# Mutational analysis of a minibinder against a Halobacillus PaaI family thioesterase

The target was a PaaI family thioesterase from Halobacillus.

Target sequence: MRSSSSFFAHIGFNKQIDENGRLVLNLPITKELLTETGDIPTGLFSTMLDIIIGSTIAEEVQQSTSTLSLNLHYFNLKNLGPYTSTASITYRDNKIITGEGIIRNTHGEIAAKAAGTFKILSPATEGR

Starting binder sequence: DEYERLLKEAKELAERAKKSKKPNSSFGSNFALRYEFISEVVKEKNLELIKAFIEDAKEFLNQ

Here is the predicted structure of the unmutated complex.
Amino acid sequence: MRSSSSFFAHIGFNKQIDENGRLVLNLPITKELLTETGDIPTGLFSTMLDIIIGSTIAEEVQQSTSTLSLNLHYFNLKNLGPYTSTASITYRDNKIITGEGIIRNTHGEIAAKAAGTFKILSPATEGR
Amino acid sequence: DEYERLLKEAKELAERAKKSKKPNSSFGSNFALRYEFISEVVKEKNLELIKAFIEDAKEFLNQ
């Protein structure tokens, strides 16, 4: 049987549902994930934010989504793992949904944020 | 050598995924984010991660 994603499994992303039914993405940090200076690569946070926002929207609408745009802000790239991430929906317009995501470090401080626009992938496409 | 070859392959796959003509899909943008990540990690500590990326990207492109 084919693995769904060996890349995400290798990184160590862990999805959980919290007590309120909200998706939480956890990431403990190993040395293999760091830059030469021992910092968090921006691409790691960008990937993480894309996943949590997209998954949060997909869970809400019960359909697959795809990212149309993502605007990222990095506040602290010092390795202060483990990290947690959550997201919320900010606007809906039928086929287009926007969301925001936050990554918090081990101290609960915001390390990065993103805002994104996502398209719902409908199996019954009237709007070809 | 092995690192450089694999990283070059990963870059090419990320570009192909971004340009993919799959209907109603922009999944290729996530592969670009993943590529940025792997390009920033310490050389040679990253070989298994690059291989995992390549596996996933090829799977996406073959759908």

All structures and binding outcomes below are predictions from computed models of the interface, not measurements.

## 1. Candidate E40D, E59D

With E40D and E59D, the candidate ranked lower than the parent sequence. In binder helix 2, E40 had rested against target P41 and hydrogen-bonded to the T42 side chain and the T42 and G43 backbone. D40 kept only the P41 contact, probably because it was too short to reach the others. Position 59, in helix 3, made no stable contact in either form.

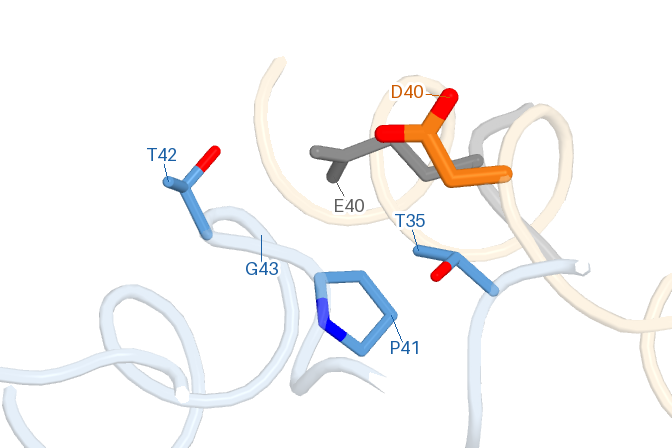
Binder E40D near target T35, P41, T42 and G43, with the old side chain gray, the new one orange and target residues blue. Only one of the repeated predictions is pictured each time, with dashes for its possible hydrogen bonds; the text follows the consensus of the predictions, so the two can differ.

## 2. Candidate E40I, K45T

The predicted effect of E40I and K45T was negative. Binder I40 touched target T35 and P41, but its hydrocarbon side chain could not replace the glutamate's hydrogen bonds. T45 gave up a faint contact with target K31 and E32. Binder V42 also lost its backbone hydrogen bond to target L34, and new contacts with target S66 and F8 evidently did not compensate.

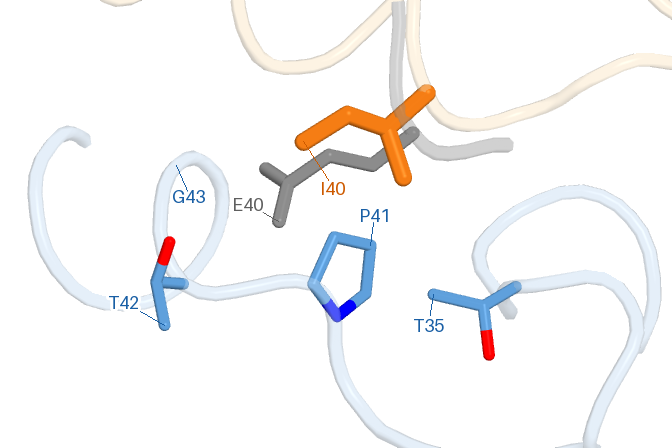
Binder E40I beside target T35, P41, T42 and G43.

## 3. Candidate V41F, K43L

V41F and K43L produced a predicted loss. In the binder loop after helix 2, F41 added target P41 to the valine's contact with target L33, while L43 newly reached target E36. However, the binder shifted, and the hydrogen bond from its N30 to target D50 disappeared, along with some packing by its F37 and E40. The added bulk may have displaced helix 2.

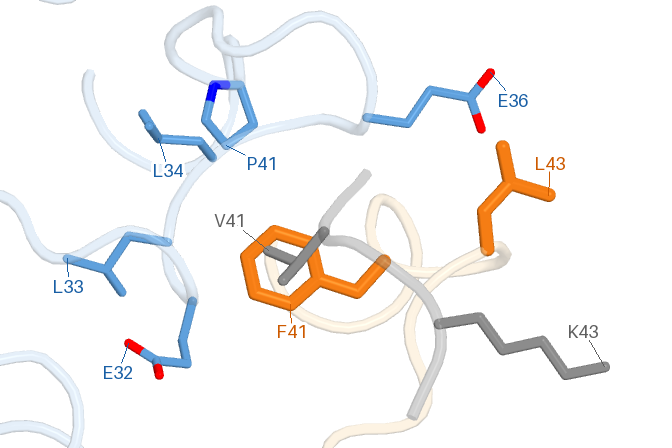
Binder V41F and K43L with target E32, L33, L34, E36 and P41.

## 4. Candidate N24Y, L33I

The candidate carrying N24Y and L33I ranked lower. Binder L33, in helix 2, had lain against target S46, T47 and D50, whereas I33 met G43 and S46, suggesting that the β-branched side chain fitted this helical surface less well. The loop residue Y24 only grazed the target, and binder D56 lost its hydrogen bond to the target F7 backbone.

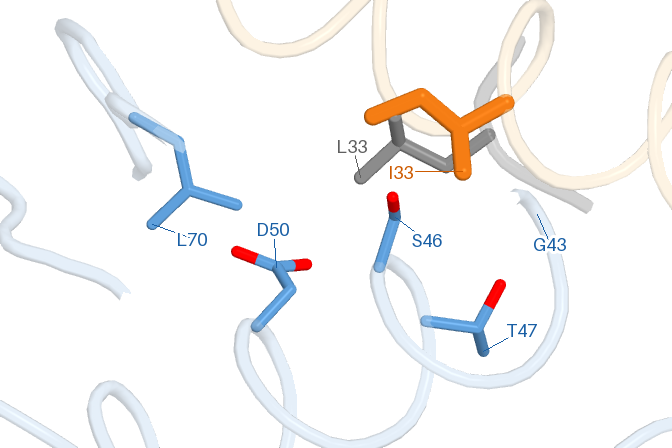
Binder L33I among target G43, S46, T47, D50 and L70.

## 5. Candidate S29W, L33R

S29W with L33R had a negative predicted effect. Binder S29 had only brushed target T67, and binder L33 had covered target S46, T47 and D50. The new complex could not be modelled reliably, so whether tryptophan bulk or arginine charge was responsible remained unclear.

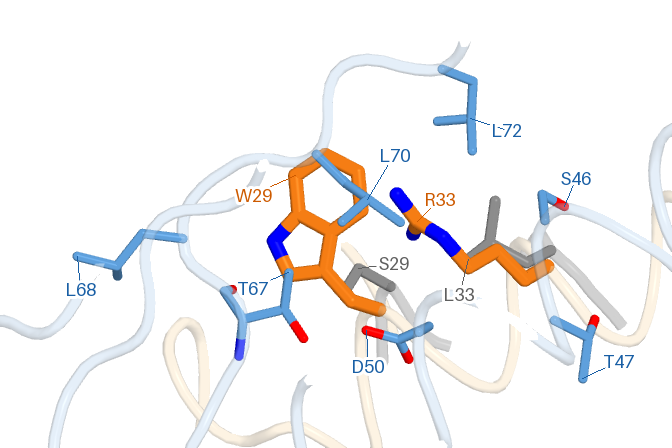
Binder L33R and S29W with target S46, T47, D50, T67, L68, L70 and L72.

## 6. Candidate E40K, F53V

E40K and F53V gave a large predicted loss, and the binder's placement became uncertain. Lysine cannot accept hydrogen bonds as binder E40 presumably did at target T42 and G43, and valine offers less surface than binder F53 had presented to target F7. Either could have contributed.

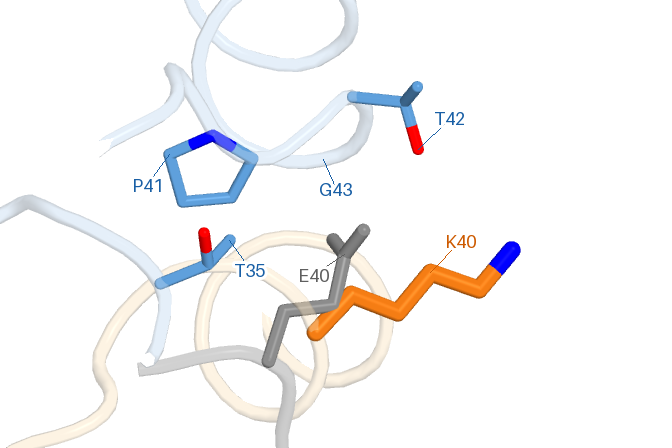
Binder E40K near target T35, P41, T42 and G43, with the variant laid onto the parent's pose.

## 7. Candidate K43H, L49Q

With K43H and L49Q, the candidate ranked far lower and yielded no dependable model of the complex. Binder K43 had made no stable contact, whereas L49, in helix 3, had leaned on target F7 and H10. Placing a polar amide against those rings was the likelier cause, although it was not tested alone.

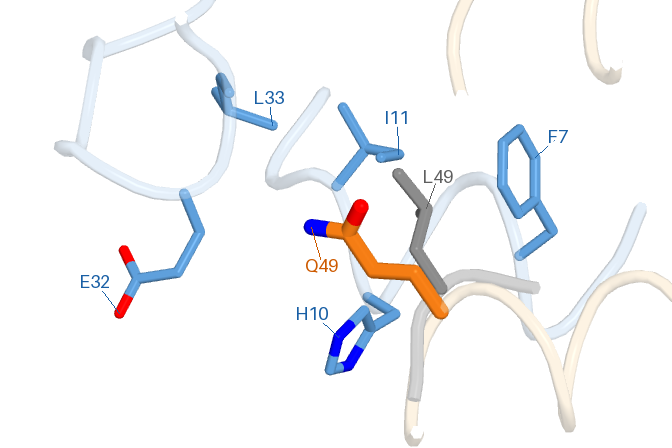
Binder L49Q with target F7, H10, I11, E32 and L33.

## 8. Candidate F37L

F37L alone brought a predicted loss. Binder F37, in helix 2, occupied a largely nonpolar pocket formed by target F7, I11, L33, P41, G43 and L44. Leucine retained most of these contacts but no longer reached target L33, suggesting that the pocket needed the full aromatic ring.

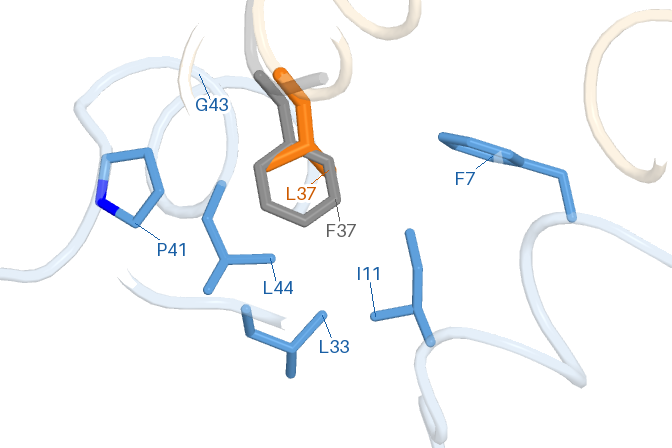
Binder F37L among target F7, I11, L33, P41, G43 and L44.

## 9. Candidate V42A

V42A brought a predicted gain and was carried forward. Like the valine, A42 in the binder loop touched target E36 and formed a backbone-to-backbone hydrogen bond with target L34. The backbone of neighboring K43 gained a hydrogen bond to target E36, perhaps because the smaller side chain let the two loops settle together.

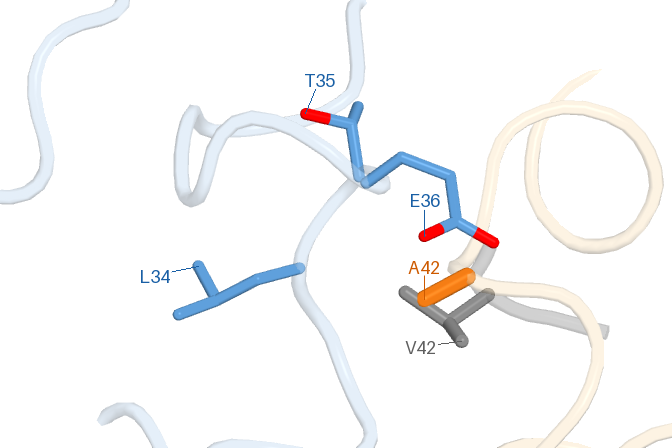
Binder V42A beside target L34, T35 and E36.

## 10. Candidate L33F, E40Q

The candidate with L33F and E40Q ranked higher and became the parent sequence. Binder L33 had contacted target S46 and D50 in the preceding model, and F33 extended this to T47 and the nonpolar strand residue L70. Q40 preserved the glutamate's contacts with target P41, T42 and G43, so these did not require a negative charge. Broader packing by the ring was a plausible explanation, but neither mutation was isolated.

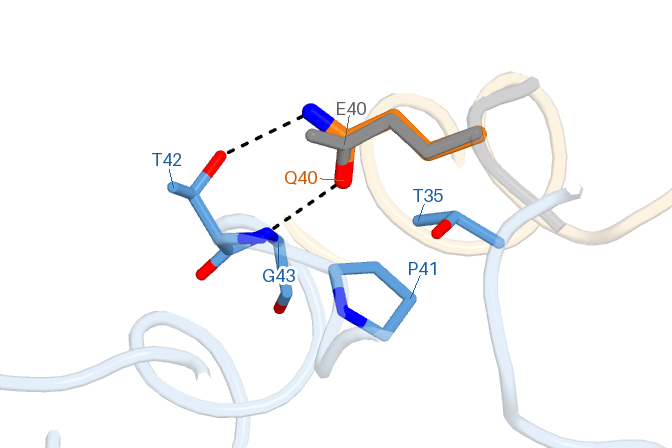
Binder E40Q beside target T35, P41, T42 and G43.

## 11. Candidate F27D, A32R

F27D and A32R left the ranking essentially unchanged and were not kept. Binder loop position 27 exchanged a contact with target M1 for hydrogen bonds to S66 and the T67 backbone, while position 32 stayed clear of the target. The new bonds may have merely offset the cost of taking aspartate out of water.

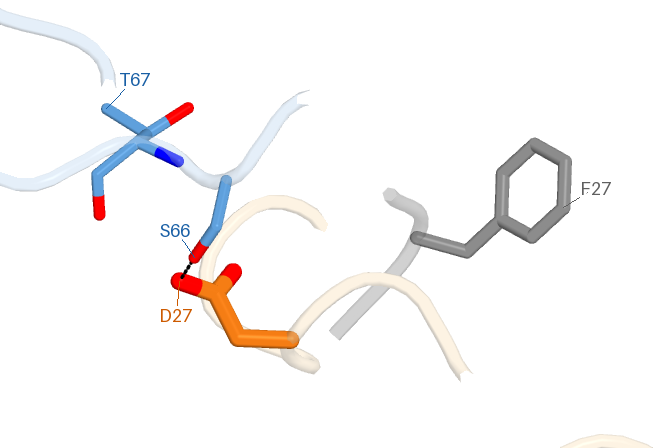
Binder F27D near target S66 and T67, with the old binder laid onto the new pose.

## 12. Candidate S29G

The predicted effect of S29G was neutral, and the parent sequence stood. Binder G29 only skimmed target D50 and T67, much as serine had skimmed T67. Binder N24 and S25 gained backbone hydrogen bonds with target T65, but binder N30 and D56 lost bonds to target D50 and F7, respectively, in what appeared to be an even exchange.

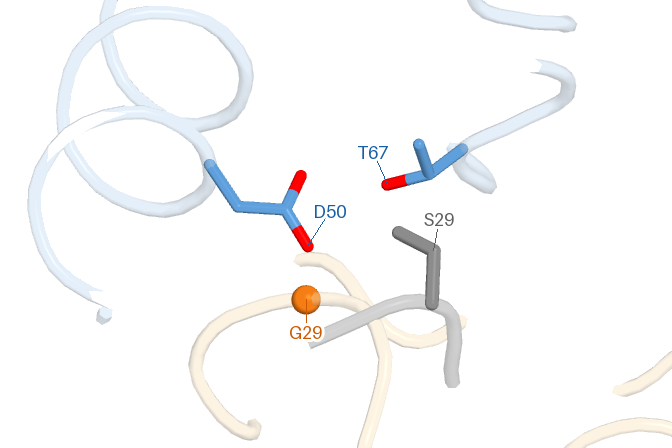
Binder S29G near target D50 and T67, with the old binder laid onto the new pose.

## 13. Candidate S29G, A52Y

Combining S29G with A52Y gave no clear predicted gain or loss, and neither was retained. In binder helix 3, Y52 added target S6 to the alanine's contacts with F7 and H10. Binder S25 bonded to the target T65 backbone, N30 now used its own backbone to bond to target D50, and D56 again lost its bond to target F7.

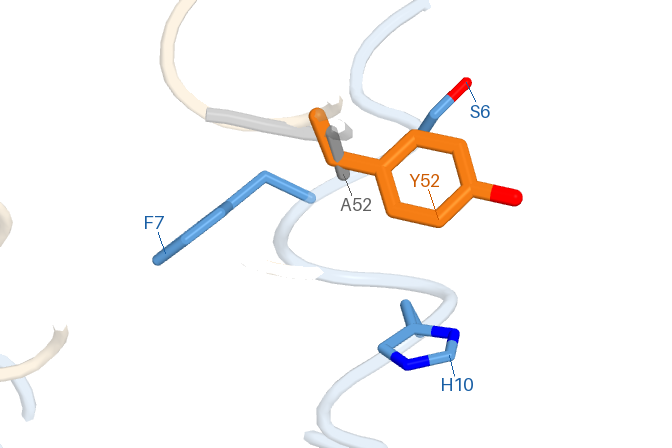
Binder A52Y against target S6, F7 and H10.

## 14. Candidate N46S, A52Y

N46S with A52Y had a positive predicted effect, and both entered the parent sequence. Binder Y52 again covered target S6, F7 and H10, and binder D56 gained a hydrogen bond to target S6. Binder position 46 made no stable contact before or after. Because tyrosine had given no advantage alongside S29G, any benefit from it seemed to depend on context, and an indirect role for N46S remained possible.

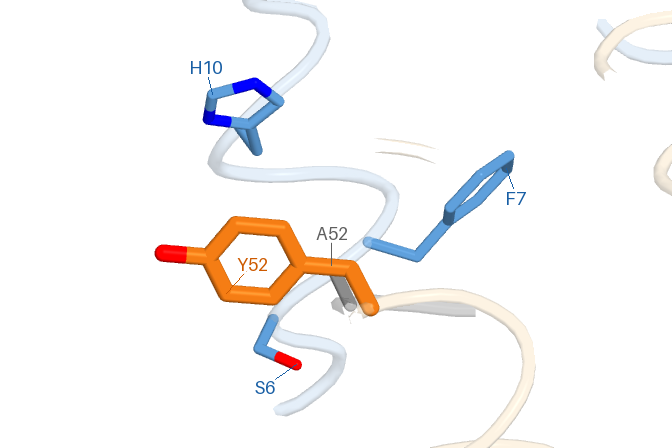
Binder A52Y with target S6, F7 and H10.

## 15. Candidate V41W

V41W caused a large predicted loss. Binder V41 had lightly touched target E32 through T35 and P41, whereas W41 pressed against target I11 and L33. Contacts appeared elsewhere, including a hydrogen bond from binder Y52 to target H10, but binder D56 lost its bond to target S6. The contacts did not explain the size of the loss, though the indole may have crowded the site.

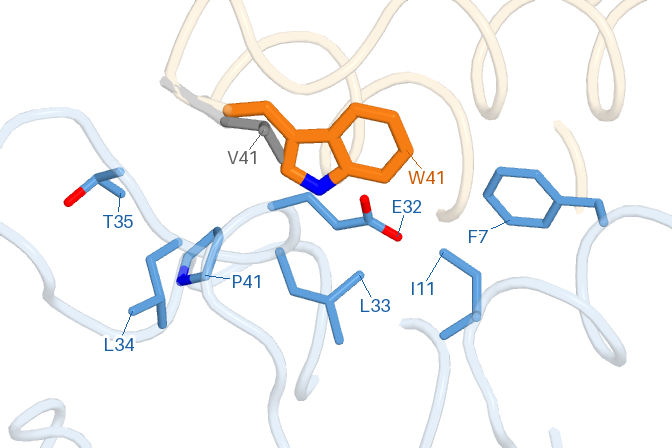
Binder V41W among target F7, I11, E32, L33, L34, T35 and P41.

## 16. Candidate V41K, Y52S

The V41K and Y52S candidate ranked far lower. Binder K41 hydrogen-bonded to the target E32 backbone, but S52 kept only target F7, giving up S6 and H10. The binder moved, and its D56 lost the bond to target S6. The two mutations could not be separated, although every larger residue tried at position 41 had accompanied a predicted loss.

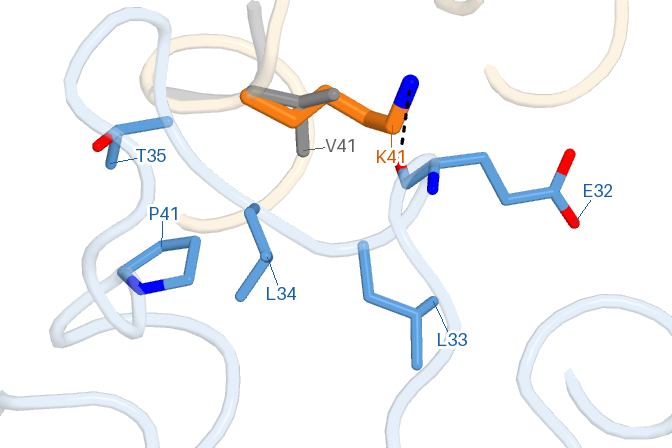
Binder V41K beside target E32, L33, L34, T35 and P41.

## 17. Candidate R34P

R34P ranked about level with the parent sequence and was not adopted. Binder P34 maintained the arginine's contacts with target F7 and F8 and added T47. This suggested that nonpolar surface mattered more than charge here, although proline often strains a helix.

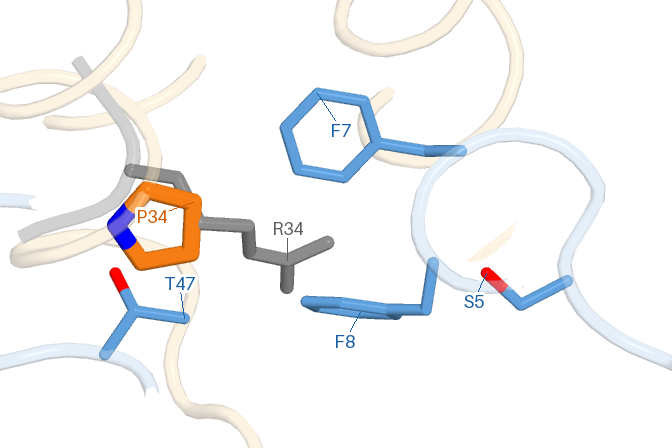
Binder R34P with target S5, F7, F8 and T47.

## Final design and target preferences

The best design combined L33F, E40Q, V42A, N46S and A52Y. It ranked far higher than the starting binder, and its interface was predicted with confidence.

Final binder sequence: DEYERLLKEAKELAERAKKSKKPNSSFGSNFAFRYEFISQVAKEKSLELIKYFIEDAKEFLNQ

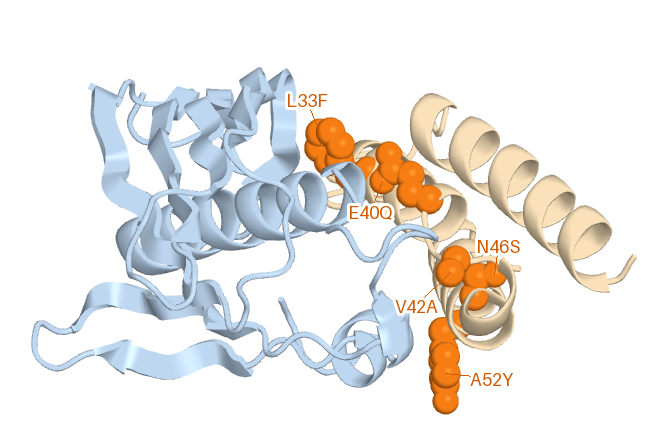
The final complex, with the target pale blue, the binder pale orange and side chains that differ from the start as orange spheres.

The predictions favored a nonpolar core around target F7, enclosed by binder R34, F37, I38, L49, Y52 and F53. Binder position 37 preferred phenylalanine to leucine, and aromatic residues at 33 and 52 featured in higher-ranking pairs of mutations. Position 40 was best served by glutamine or glutamate, both able to hydrogen-bond to target T42 and G43. The adjoining binder loop favored small side chains, valine at 41 and alanine at 42, with nearby backbone bonds to target L34 and E36. Binder N30 and D56 supplied further hydrogen bonds, to target D50 and to S5 and S6, respectively.

The models argued against bulk at binder position 41 and against shorter, nonpolar or positive residues at 40. On evidence from paired mutations only, they also disfavored isoleucine or arginine at 33, glutamine at 49 and valine at 53. Extra hydrogen bonds to the target strand at T65 through T67 brought no predicted gain.